# Antibody mutations at the surface of YhbY

A histidine at the end of a helix marks one edge of this site on YhbY, a ribosome assembly RNA-binding protein from a Clostridiales bacterium. The site also spans the N-terminal helix, neighbouring strands and the C-terminal loop.

Target: MLTAQNRAVLKGIATNLKDLVFVGKEGVTDNVITQVNDNLFAHELIKIKVQRSVNDEIKQIANTLAEKCDAEVVSIIGSKILLYKYTSKPKFNHLI

Starting antibody Fv: VH: EVQLQQPGPVLVKPGASVRMSCKASGYTSTNLFLNWVKQSHGKSLEWIGIIDSAYDQTKYNQKFKGKATLTVDTSSSTAYMELNSLTSEDSAVYYCTRKGVNLDVDSFMAYWGQGTSVTVSS VL: DVVLTQTPLSLPVNIGDQASISCKSTKSLVSEFGVNLLDWYLQKPGQSPQLLIYLARNRASGVPDRFSGSGSGTDFTLKISRVEAEDLGVYYCFQGLNSGTFGSGTKLEIK

All structures and outcomes here came from a structure prediction model, and real binding may differ. H: and L: mark the antibody's heavy and light chains, and unprefixed residues belong to the target. Numbering is sequential along each chain rather than by an antibody scheme. Each round was compared with the working design, the best up to that point.

## Round 1: L:N58Y/L:G96S

L:N58Y/L:G96S was predicted to be beneficial and became the working design. In CDR-L2, the asparagine had made no steady contact, whereas tyrosine lay against Q5 and A8 of the N-terminal helix. L:S96 kept the glycine's backbone hydrogen bond to N16. The ring's reach is the likelier explanation, though neither mutation was tested alone.

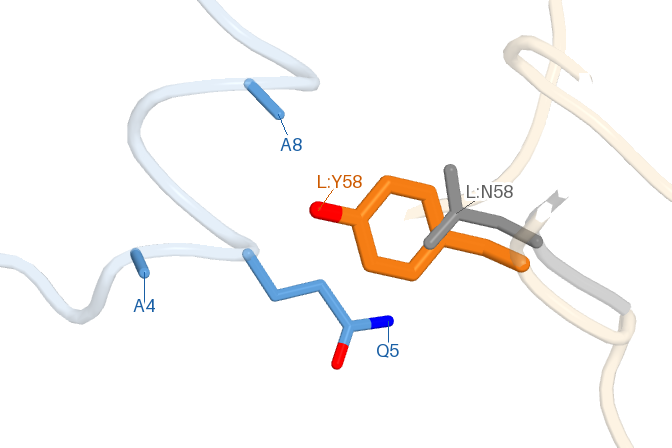
L:N58Y beside A4, Q5 and A8, with the old side chain gray, the new one orange and target residues blue. Each close-up shows one of several predicted models, with close polar atoms joined by dashes; a bond that most other predictions lack is treated as absent in the text.

## Round 2: H:V101Y/H:F108L

This CDR-H3 pair scored above the working design and was carried forward. H:V101 had rested on N93, while tyrosine only grazed L95. Neither residue at H:108 made steady contact, so the contacts did not explain the gain.

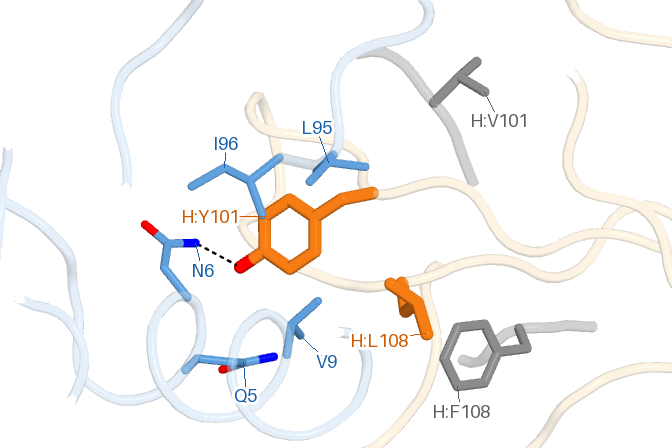
H:V101Y/H:F108L near N6, V9, L95 and I96, with the old binder laid onto the new pose.

## Round 3: H:S29L

H:S29L was predicted to be deleterious and was dropped. The CDR-H1 serine had lightly touched K91 and N93, and leucine only brushed N93. Next door, H:T30 lost its backbone hydrogen bond with K91, suggesting that a hydrophobic side chain fitted poorly along this polar loop.

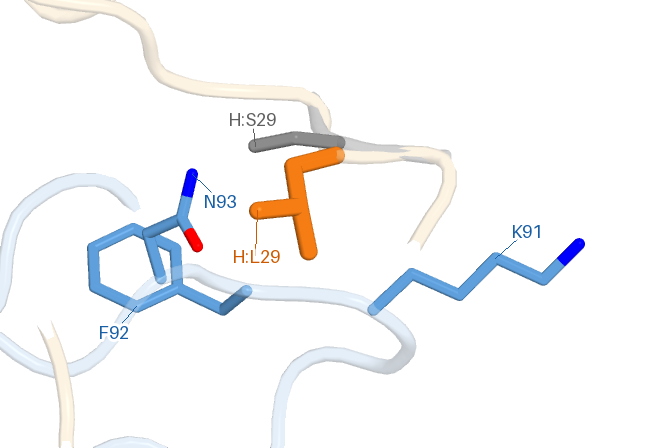
H:S29L beside K91, F92 and N93.

## Round 4: H:Y55F/H:Y101F

Together, H:Y55F/H:Y101F scored far below the working design. In CDR-H2, H:Y55 had contacted L17, K18, L20 and H43 and hydrogen-bonded to K18 and the L45 backbone. Phenylalanine, lacking the hydroxyl, kept only the packing against L17 and H43. H:F101 gained contact with N93, H94 and L95, so the visible damage lay at H:55.

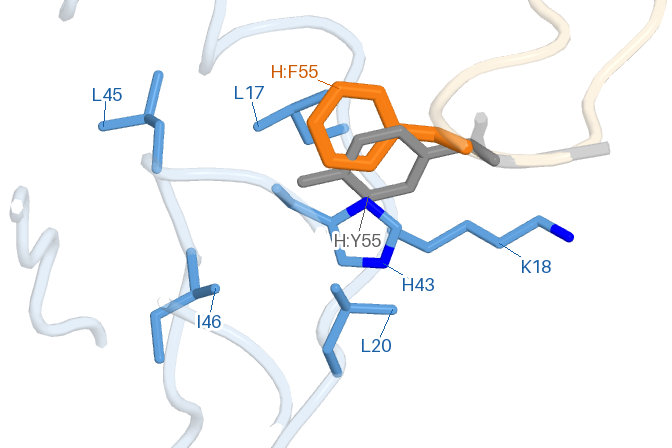
H:Y55F among L17, K18, L20, H43 and L45.

## Round 5: L:F33L

L:F33L was predicted to be strongly deleterious. The CDR-L1 phenylalanine had bridged helix residues K11, A14 and T15 and strand residues K47, I77 and L82. Leucine reached only K11, A14 and I77, and neighbouring L:E32 lost its salt bridges to K47 and K80. The broad ring probably both filled this hollow and positioned the loop.

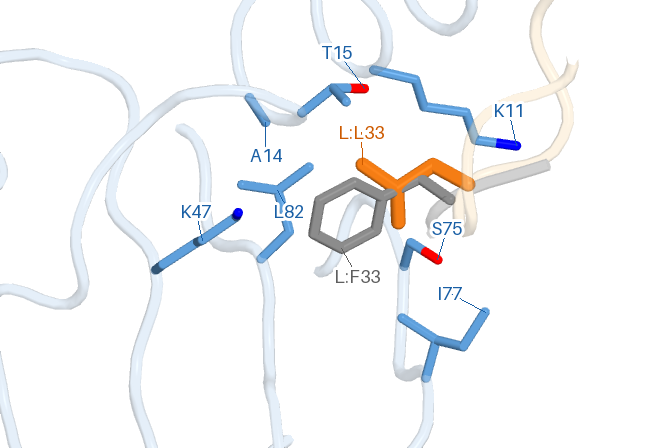
L:F33L among K11, A14, T15, K47, I77 and L82.

## Round 6: H:A54N

H:A54N was predicted to be beneficial and joined the working design. The CDR-H2 alanine had hardly reached H43. Asparagine hydrogen-bonded to its side chain and backbone and nestled against it and F92, while H:Y55 also gained a bond to the H43 backbone. An amide can both donate and accept hydrogen bonds, which plausibly suited the histidine.

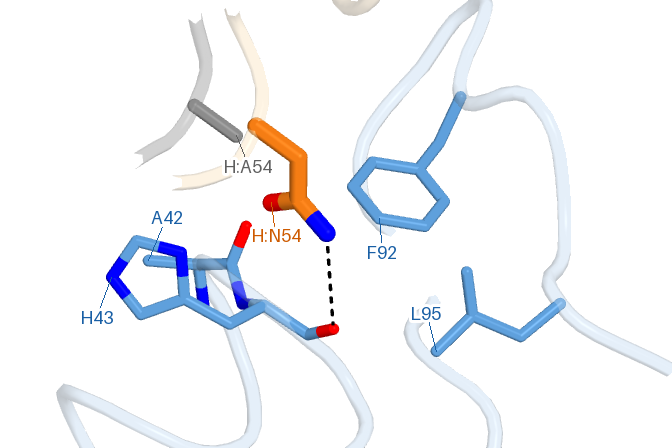
H:A54N beside A42, H43, F92 and L95.

## Round 7: H:N54L/H:Y55F

The working design scored above H:N54L/H:Y55F and was retained. Leucine, similar in size to asparagine, still lay against H43 and F92 but formed no hydrogen bonds. H:F55 lost L20 and the bonds to the H43 and L45 backbones. Shape alone seemed insufficient here.

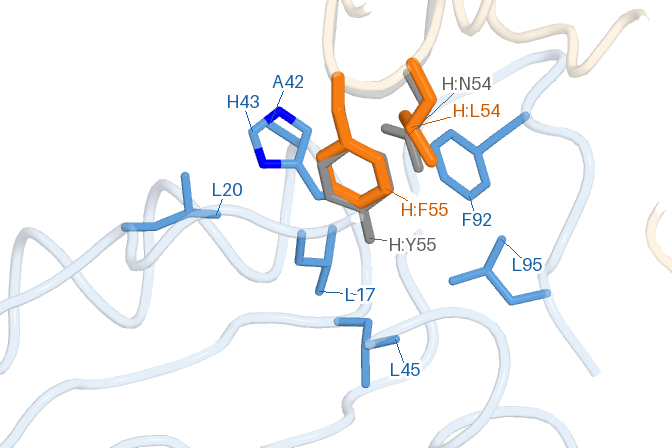
H:N54L/H:Y55F near L17, L20, H43, L45 and F92.

## Round 8: H:Y55R/H:R98K

H:Y55R/H:R98K scored far below the working design. Arginine preserved the packing against L17 and H43 and the L45 backbone bond, but lost L20 and the H43 backbone bond. In CDR-H3, H:K98 skimmed N93 as arginine had. The pose shifted and H:N31 lost its packing against F92 and N93, suggesting that a flexible donor could not replace the ring.

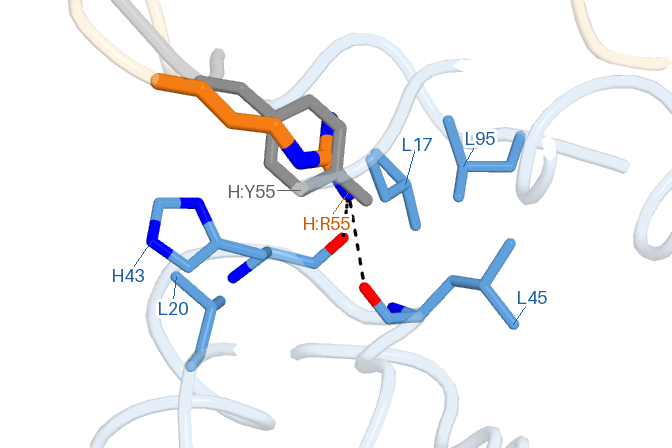
H:Y55R among L17, L20, H43 and L45.

## Round 9: H:Y55L/L:Y54T

A strongly deleterious effect was predicted for H:Y55L/L:Y54T. H:L55 retained only a faint touch on H43. The framework residue L:Y54 had hydrogen-bonded to Q5 and leaned on V9, and threonine held neither contact. Both replacements were probably too short, but their effects could not be separated.

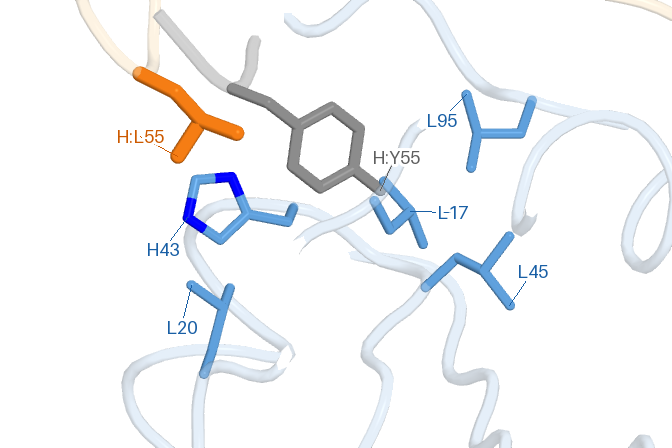
H:Y55L near L17, L20, H43 and L45.

## Round 10: H:S29V/H:N31L

This CDR-H1 pair scored far below the working design. By now H:S29 hydrogen-bonded to N93 and the K91 backbone, while H:N31 bonded to N93 and sat against it and F92. Valine made no steady contact, leucine scarcely met N93, and H:T30 lost its backbone pairing with K91. Nonpolar side chains apparently undid this network.

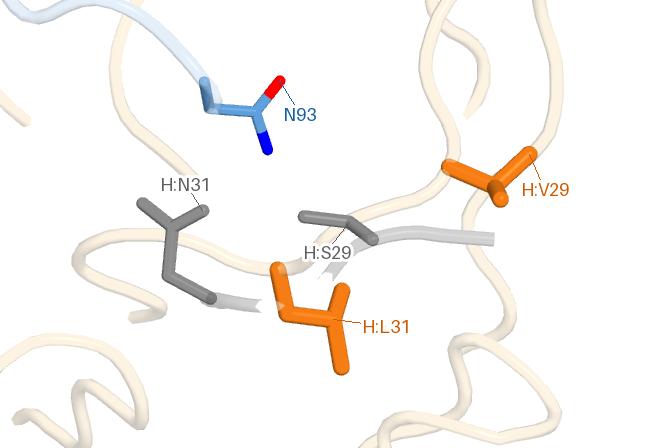
H:S29V/H:N31L near N93, with the old binder laid onto the new pose.

## Round 11: H:T28E/L:E32Y

H:T28E/L:E32Y was predicted to be highly deleterious. In CDR-H1, H:E28 turned a marginal contact with K91 into a salt bridge. L:Y32 packed against I77 and K80 and bonded to the I77 backbone, but gave up the glutamate's salt bridges to K47 and K80. Leaving those lysines without a counter-charge may have outweighed the gains.

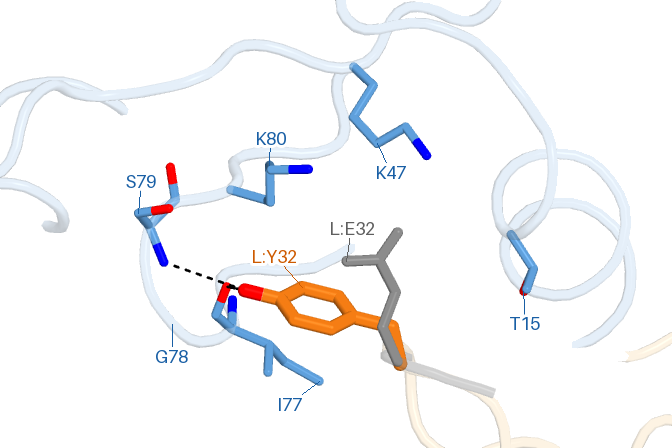
L:E32Y near K47, I77 and K80.

## Round 12: H:T30N/H:Y55F

H:T30N/H:Y55F scored below the working design. H:N30 kept the backbone pairing with K91 but exchanged threonine's other K91 contacts for a bond to the P90 backbone. H:F55 again lost L20 and its hydrogen bonds, and H:N54 lost a bond to H43. The missing hydroxyl was a plausible cause.

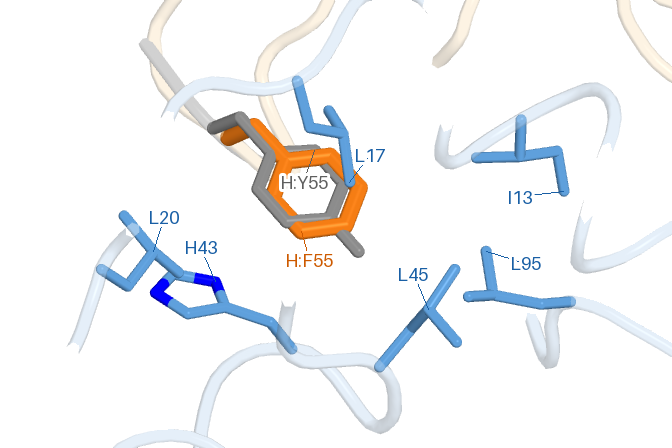
H:Y55F among L17, L20, H43 and L45.

## Round 13: H:S29V/H:Y101K

The prediction for H:S29V/H:Y101K was deleterious. Valine touched N93 without the serine's hydrogen bonds. H:Y101, which in the working design now lay across N6, V9 and I96, gave way to a lysine that only brushed N93 and H94. H:L108 also lost contact with V9. Either mutation could have been responsible.

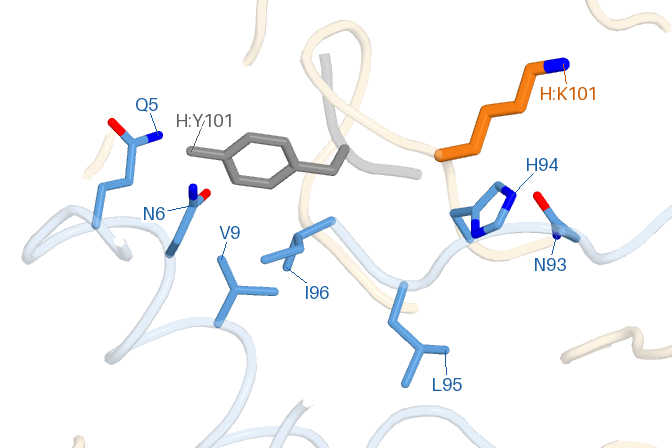
H:Y101K near N6, V9, N93, H94 and I96.

## Round 14: H:Y55D/L:S31A

H:Y55D/L:S31A scored far below the working design. Aspartate held none of the tyrosine's contacts, and in CDR-L1, L:A31 still touched T15 but lost the serine's hydrogen bond. The pose shifted, loosening CDR-H1 from K91, F92 and N93. A short, charged side chain was probably ill suited to the surface formed by L17 and L20.

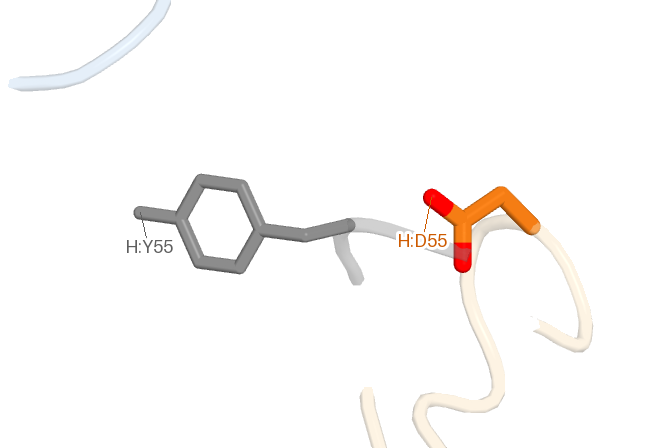
H:Y55D with the old binder laid onto the new pose and no target residue close enough to draw.

## Round 15: H:R98K/L:Y58R

H:R98K/L:Y58R was predicted to be strongly deleterious. H:98 remained marginal at N93, and L:R58 kept Q5 but lost A8. H:Y101 moved from N6, V9 and I96 to N93 and H94, although it also lost those contacts in milder setbacks. These changes did not clearly explain so large a drop.

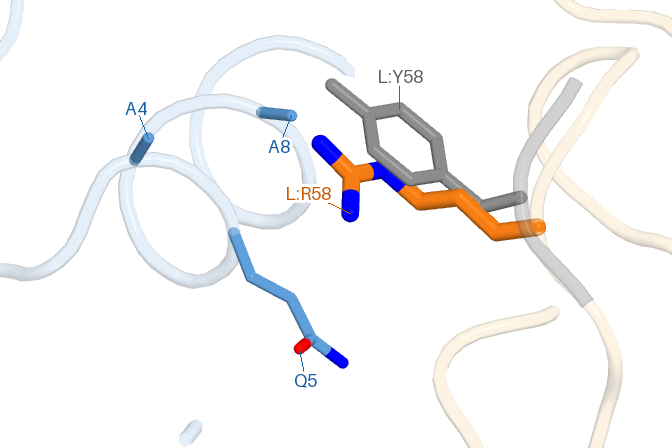
L:Y58R beside A4, Q5 and A8.

## Round 16: H:Y55D/H:L108M

This combination scored far below the working design. H:D55 again made no steady contact, and H:N54 lost F92 and a hydrogen bond to H43. Methionine did not keep the leucine's contact with V9. Losing the tyrosine was the likelier cause, though it was not isolated.

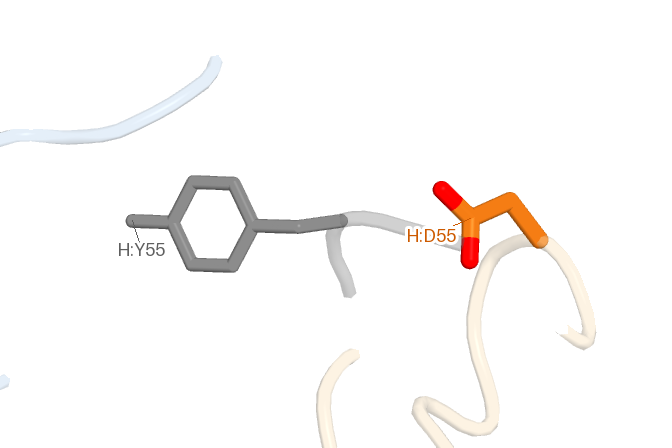
H:Y55D with the old binder laid onto the new pose and no target residue near enough to show.

## The resulting design

The best design came from round 6 and carried H:A54N/H:V101Y/H:F108L/L:N58Y/L:G96S. It scored far above the start, with a confidently predicted interface.

Final sequence: VH: EVQLQQPGPVLVKPGASVRMSCKASGYTSTNLFLNWVKQSHGKSLEWIGIIDSNYDQTKYNQKFKGKATLTVDTSSSTAYMELNSLTSEDSAVYYCTRKGYNLDVDSLMAYWGQGTSVTVSS VL: DVVLTQTPLSLPVNIGDQASISCKSTKSLVSEFGVNLLDWYLQKPGQSPQLLIYLARYRASGVPDRFSGSGSGTDFTLKISRVEAEDLGVYYCFQSLNSGTFGSGTKLEIK

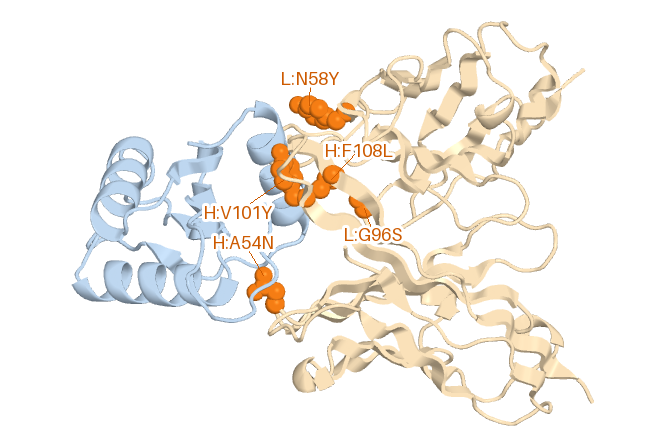
The whole final complex, with the target pale blue, the binder pale orange and side chains that differ from the start as orange spheres.

## What the predictions favored

Around H43, the predictions favored a hydrogen-bonding amide at H:54 and a tyrosine at H:55 that covered L17 and L20 while bonding to the target backbone. Every design replacing that tyrosine scored lower, although each carried another mutation too.

Between helix and strands, they favored a broad aromatic ring at L:33, supported by a direct comparison with leucine, and an acidic L:32 facing K47 and K80. The loop from K91 to N93 suited small polar residues at H:29 to H:31. Along the N-terminal helix, the best design placed tyrosines at L:54, L:58 and H:101, leucine at H:108 and serine at L:31, though none was tested alone.

The predictions argued against shrinking the interface aromatics, replacing hydrogen-bonding side chains with hydrophobic ones, and gaining a peripheral salt bridge at the expense of the L:E32 charge pairing.